# Mutating a minibinder against a YafQ family toxin

The target was a type II toxin-antitoxin system YafQ family toxin from Actinomycetota.

Target sequence: MLRVAYTAKFQRDVKRLKKKHYDLGPLEALIDLVAQNTPEALEELRRRHNMHDLKGEWSGSRECHVANAGDWLVIWRDEDTFVIFQRTGSHDDLFR

Starting binder sequence: SPFAGMTPEEQLEELAKILEKQMREKGLEEKFVKMFQDYMESNREVLLALIAEDLEQGAKLARLFFKEIVEEGRADKAAKAAAQ

Structure prediction before any mutation:
Amino acid sequence: MLRVAYTAKFQRDVKRLKKKHYDLGPLEALIDLVAQNTPEALEELRRRHNMHDLKGEWSGSRECHVANAGDWLVIWRDEDTFVIFQRTGSHDDLFR
Amino acid sequence: SPFAGMTPEEQLEELAKILEKQMREKGLEEKFVKMFQDYMESNREVLLALIAEDLEQGAKLARLFFKEIVEEGRADKAAKAAAQ
């Protein structure tokens, strides 16, 4: 299981979602799934959460959906011994 | 190494001081240095765990925080210049 770190922007994104009364349970479960870093966890992220690699200025980062449907994204970067969560929120929040 | 003989806690403190000094040398306002300190504190346990295994991995994470905050400070400075 990889160690987990959070950027400043990710922490601000989470505070914004809390103010909007989001249920953060699905986000916490997703973070744990990413941190497992097993073939089974990666397959679930691909199949159920639409995980894919980002390009351009986000090269080296991955994105997925928190739930099967909806507009709630998470972006993180994999490093050798840790994962760092970079952003979470809607497409408009992250890519505008 | 300037970190030789230090505990992980001492190494983290020294690393933070070096990066804070570099932020001030880049002309960032103190609010951004405080922001960096807050995010280093929020991630203290993972930073210590990484440093204890391999100082370079802990330093990599700290430099990612540094880069993020410097970018925010530069954007803020550019925004203030454009408003004048």

Every structure and binding outcome here was predicted by computer, not measured.

## Binder helices 2 and 3 and the target's N-terminal stretch

The first design was L61V/E68D. The binder's Leu61 had rested against target Ala5 and Phe82, while its Glu68, also on helix 3, touched target Thr7 and Ala8 and hydrogen-bonded to the backbone of Ala8 and Lys9. With both mutations present, the predicted hold loosened, and the starting sequence remained the working design. No reliable bound arrangement emerged. Both new side chains were shorter, so either may have fallen short of its partners.

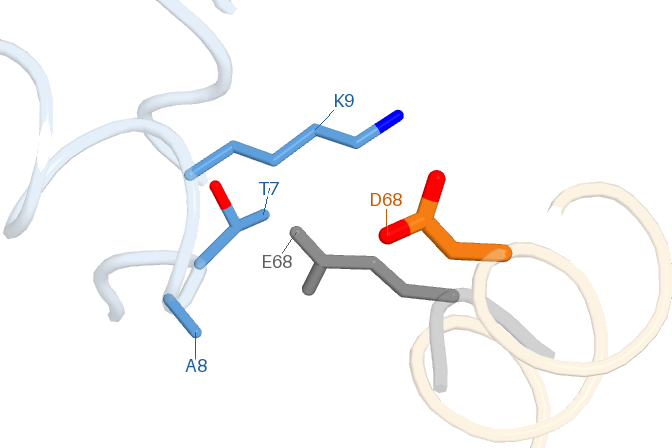
E68D beside target Thr7, Ala8 and Lys9, with the old side chain gray, the new one orange and target residues blue. Each close-up shows one of several predicted models, with close polar atoms joined by dashes; the description keeps to bonds found in a majority of the models.

A49Y/L61Y put tyrosines in place of binder Ala49, which touched target Arg3 from helix 2, and Leu61, which touched target Ala5 and Phe82. The change seemed to hurt predicted binding badly and was dropped. The binder could not be placed with confidence, perhaps because a large ring crowded one of these sites.

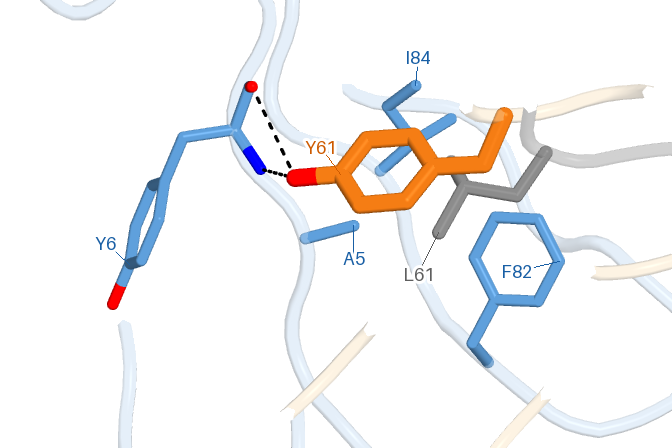
L61Y with target Ala5, Tyr6, Phe82 and Ile84.

E68V replaced only the glutamate bonded to the target's Ala8 and Lys9 backbone. The computed verdict was much weaker binding than the working design, with no dependable pose. A carboxylate can accept hydrogen bonds from backbone NH groups exposed at the start of a helix, as these probably were, and valine's side chain cannot.

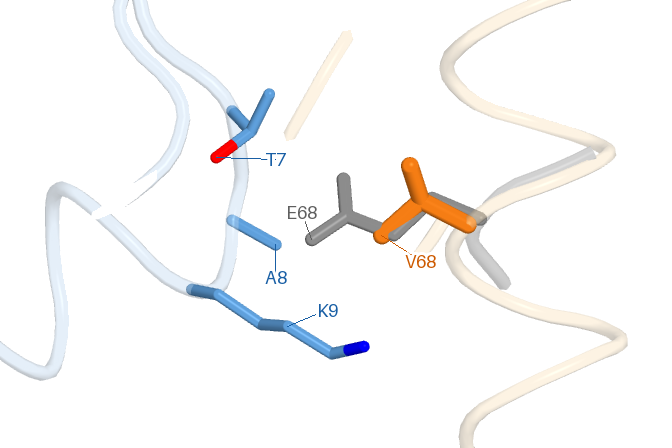
E68V laid onto the earlier design's pose, near target Thr7, Ala8 and Lys9.

E68Q/E72Y changed that same glutamate along with binder Glu72, one turn further on, which lay against target Lys9 and formed a salt bridge with target Arg12. This sequence was predicted to bind far more loosely. Its placement was uncertain, but removing negative charges beside a positive patch was a plausible cause.

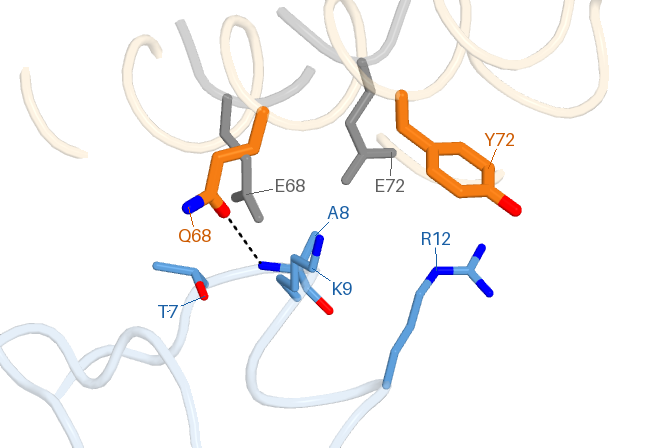
E68Q/E72Y with target Thr7, Ala8, Lys9 and Arg12.

N43T/L61R altered binder Asn43 on helix 2, which hydrogen-bonded to the backbone of target Tyr6, and the leucine against target Ala5 and Phe82. With this pair, the expected hold loosened sharply, and no convincing complex appeared. Threonine may have been too short to reach the backbone, or arginine may have pushed a charge into a nonpolar site.

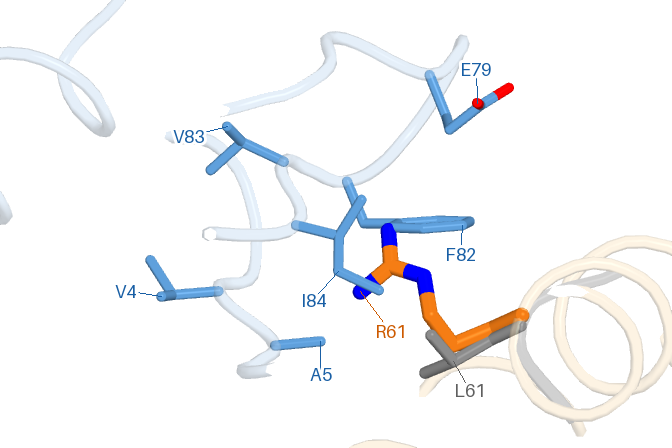
L61R laid onto the earlier design's pose, among target Ala5, Glu79, Phe82 and Ile84.

E72L removed just the acid facing target Lys9 and Arg12. The mutation appeared to hurt modelled binding, and the working design stayed as it was. No trustworthy pose was found, though the result suggested that the charge pairing mattered in its own right.

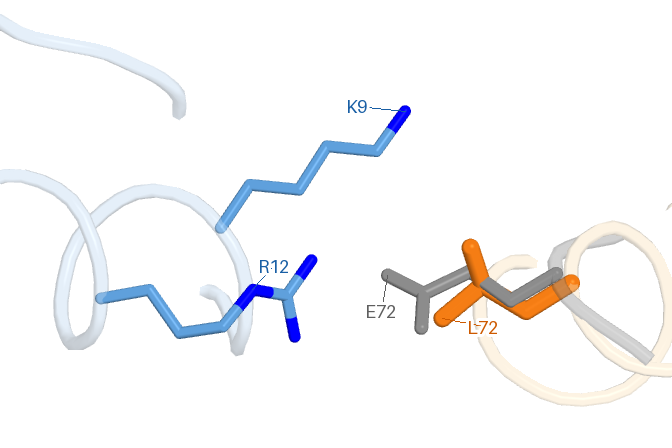
E72L beside target Lys9 and Arg12.

## Binder helix 2, from target Arg3 to Gln11

Y39Q/E53G changed two helix 2 residues. Binder Tyr39 had leaned on target Ala8 and Gln11, and binder Glu53 had formed a salt bridge with target Arg3. Predicted binding improved, and this became the working design. Gly53 made no lasting contact, but Gln39 touched target Thr7 and Ala8 and hydrogen-bonded to the backbone of Tyr6 and Ala8. Binder Val46 also reached target Ala5, and Glu68 gained a hydrogen bond to target Thr7. The slimmer residue at 39 probably let the helix settle well enough to outweigh the lost bridge.

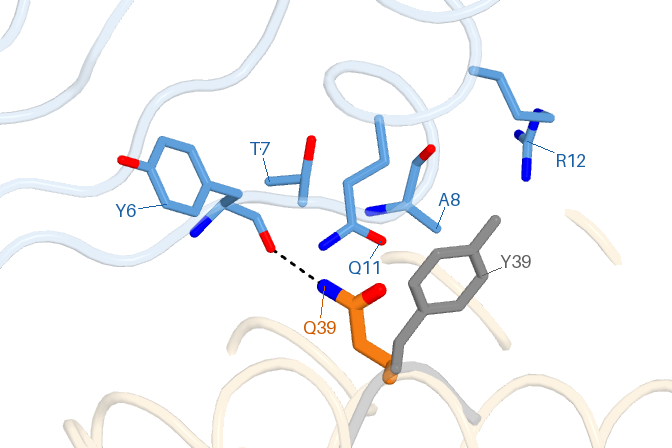
Y39Q with target Tyr6, Thr7, Ala8 and Gln11.

G53E put glutamate back where glycine had no steady partner. The sequence was computed to bind more tightly and was carried forward, leaving Y39Q as the only difference from the start. The salt bridge with target Arg3 returned, the likely source of the gain, and binder Gln39 added a hydrogen bond to target Gln11.

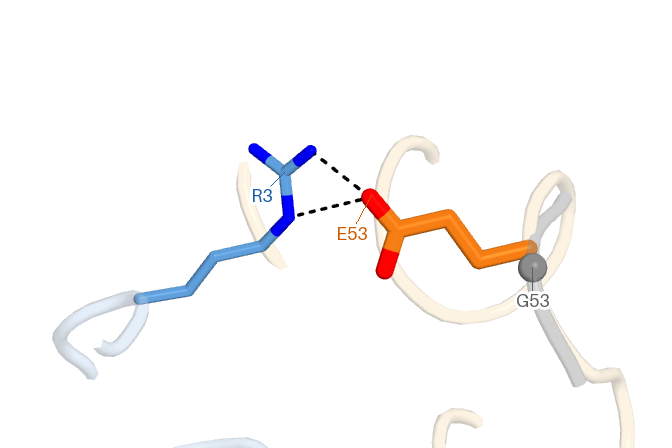
G53E facing target Arg3.

## Around target Ala8

E68Q, this time alone, swapped the acid at the target's Ala8 and Lys9 backbone for an amide of similar size. With glutamine there, the predicted grip loosened. Gln68 touched only target Thr7 and made neither backbone bond. Binder Gln39 lost its bonds to target Tyr6 and Gln11, and new contacts with target Ile84 and Arg77 apparently did not compensate. Position 68 seemed to need charge as well as length.

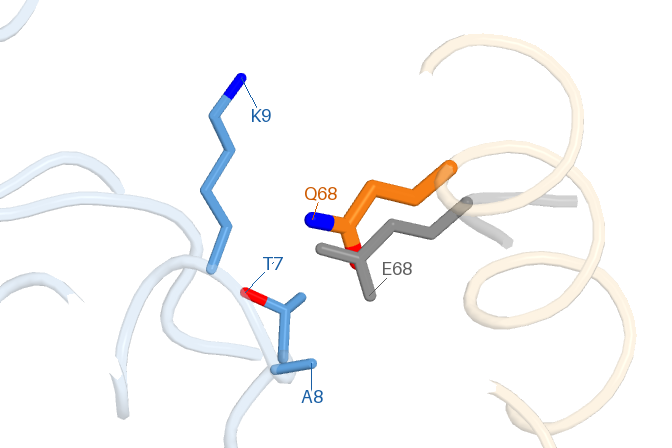
E68Q near target Thr7, Ala8 and Lys9.

I69L changed a helix 3 residue that only grazed target Ala8. It seemed to do little to predicted binding and was not kept. Leucine stayed just as peripheral, which probably explained the result, although binder Leu64 lost a contact with target Glu79.

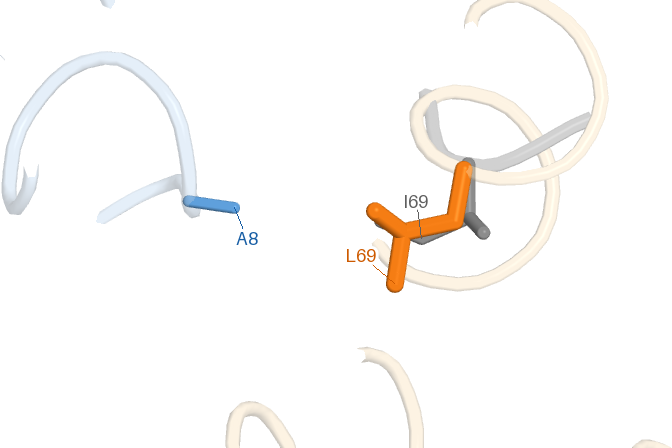
I69L near target Ala8.

V33I/Q39Y changed binder Val33, a helix 2 residue with no regular target contact, and Gln39, with its hydrogen bonds to target Tyr6, Ala8 and Gln11. The computed result was much weaker than the working design. Ile33 stayed out of the interface, and Tyr39 touched only target Ala8. That made the returning ring the likelier culprit, in line with the earlier gain from Y39Q.

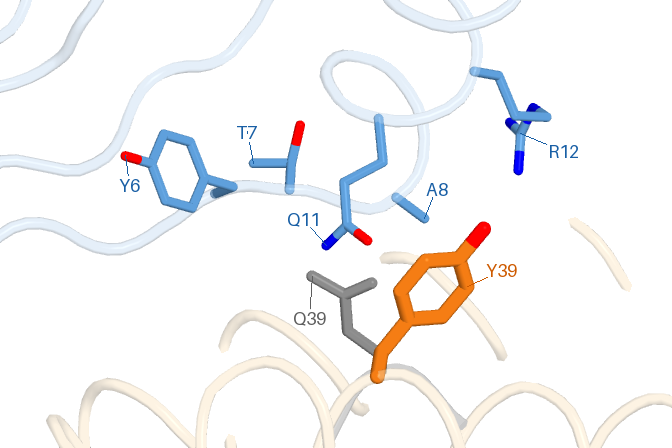
Q39Y with target Tyr6, Thr7, Ala8 and Gln11.

## Between target Phe82 and the N-terminal stretch

L64M replaced the helix 3 leucine lying against target Glu79, Phe82 and Ile84. The new sequence was predicted to bind more tightly and became the working design. Met64 kept only Phe82 and Ile84 as partners, and binder Lys60 lost its contact with Phe82. Methionine may have fitted this nonpolar surface more comfortably, but the contacts did not explain the gain.

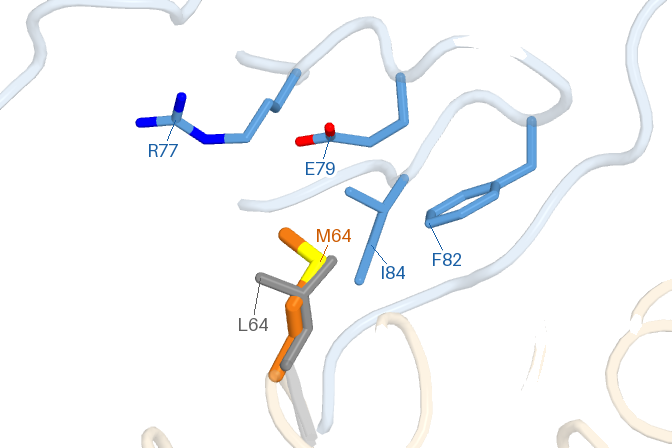
L64M with target Arg77, Glu79, Phe82 and Ile84.

E68Y/E72D altered the glutamate bonded to the target backbone and the one paired with target Arg12. With both in place, the modelled hold slackened. Tyr68 lay against target Thr7 and Ile84 and hydrogen-bonded to Gln86, while Asp72 formed its salt bridge with target Lys9 instead. These contacts apparently could not replace the old ones, and binder Gln39 also lost its bonds to target Tyr6 and Gln11.

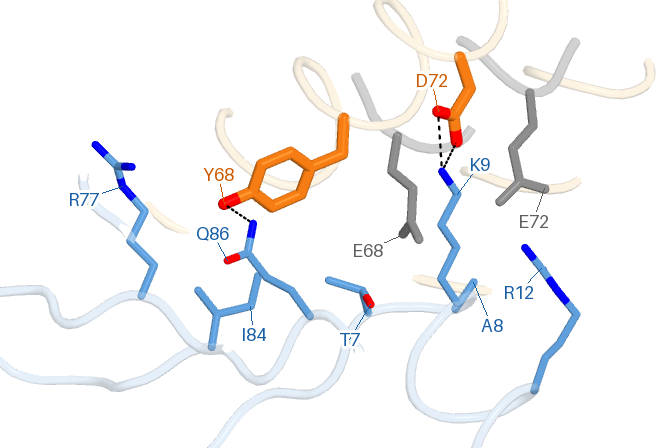
E68Y/E72D with target Thr7, Lys9, Arg12, Ile84 and Gln86.

S42T/E68N changed binder Ser42, which just brushed target Gln11 from helix 2, and the backbone-bonded Glu68. The pair seemed to damage predicted binding severely. Thr42 remained marginal, and Asn68 scarcely reached target Thr7. A shorter, neutral residue at 68 was the probable cause, though it was not tested alone.

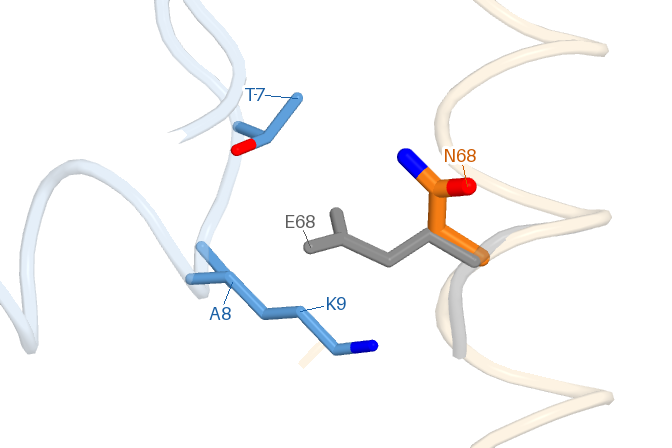
E68N beside target Thr7, Ala8 and Lys9.

K60R/E68W replaced binder Lys60 on helix 3, which paired with target Glu79, and again the glutamate at target Ala8 and Lys9. Computed binding fell far below the working design's. Arg60 kept the salt bridge and touched target Phe82. Trp68 spread over target Thr7, Ile84 and Gln86 without the backbone bonds, suggesting that bulk was a poor substitute for them.

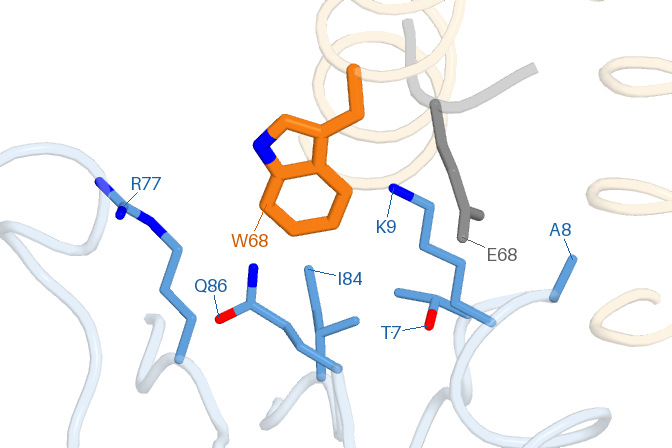
E68W with target Thr7, Ala8, Lys9, Ile84 and Gln86.

Q57F/E68K changed binder Gln57 on helix 3, which hydrogen-bonded to target Thr81, and reversed the charge facing the Ala8 and Lys9 backbone. This sequence was expected to bind far more loosely, and no reliable pose emerged. Lysine was probably unwelcome near target Lys9 and Arg12, though phenylalanine's inability to bond to Thr81 may also have counted.

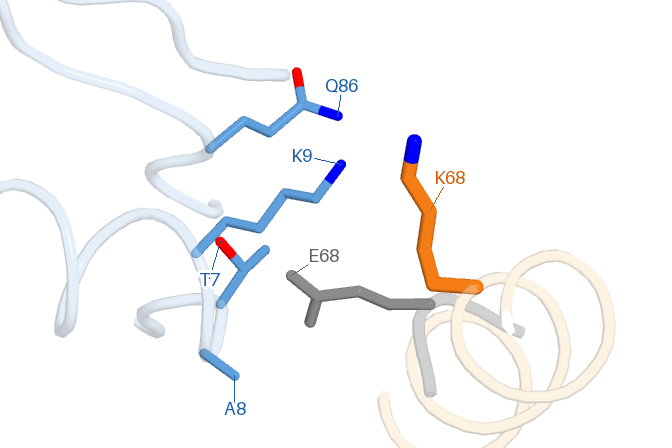
E68K near target Thr7, Ala8, Lys9 and Gln86.

Q39V/M64I replaced the glutamine bonded to target Tyr6, Ala8 and Gln11 and the methionine against target Phe82 and Ile84. With both mutations, the predicted hold tightened, and they were kept. Val39 touched target Thr7 and Ala8 without hydrogen bonds, and Ile64 met target Glu79, Phe82 and Ile84. Binder Asn43 and Phe65 gained contacts with target Ala5 and Thr7 respectively, and Lys60 added a salt bridge with target Asp80. Neither mutation could be credited alone, but a close fit at 39 may have mattered more than glutamine's bonds.

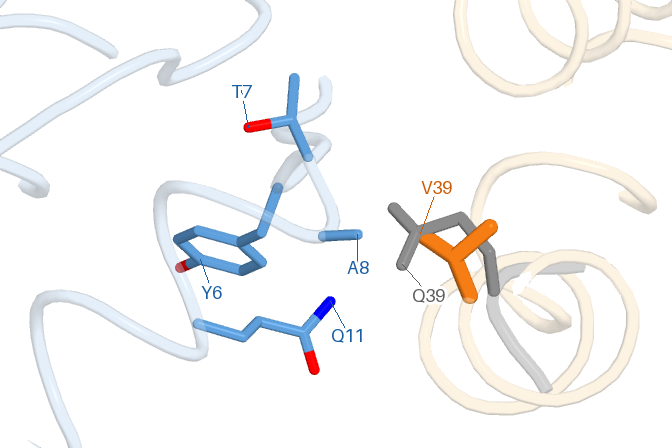
Q39V with target Tyr6, Thr7, Ala8 and Gln11.

## The whole interface

That last design was the best overall. It differed from the start by Y39V/L64I and was predicted to bind far better, with a confidently modelled interface.

Final binder sequence: SPFAGMTPEEQLEELAKILEKQMREKGLEEKFVKMFQDVMESNREVLLALIAEDLEQGAKLARIFFKEIVEEGRADKAAKAAAQ

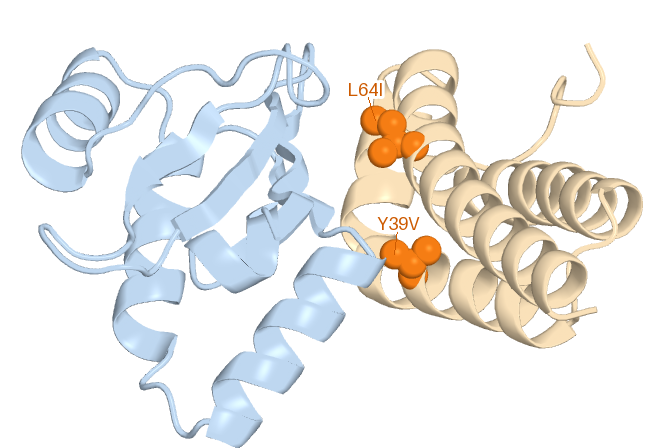
The final complex, with the target pale blue, the binder pale orange and the side chains changed by Y39V/L64I as orange spheres.

Above all, the predictions favored glutamate at binder position 68, bonded to the backbone of target Ala8 and Lys9. Every design that replaced it fared worse, even with glutamine as the only change. They also favored matched charges around the edge: binder Glu53 for target Arg3, Glu72 for target Arg12 and, less directly tested, Lys60 for target Glu79 and Asp80.

In the middle, the preferred design covered target Ala5, Phe82 and Ile84 with medium-sized nonpolar residues at 46, 50, 61 and 64, and kept hydrogen bonds from Ser42, Asn43 and Gln57 to target Gln11, Tyr6 and Thr81. At 39, glutamine, or valine alongside Ile64, did better than tyrosine. The predictions argued against that ring at 39, against losing the acids at 53, 68 or 72 and, from paired mutations only, against making Leu61 smaller, aromatic or charged.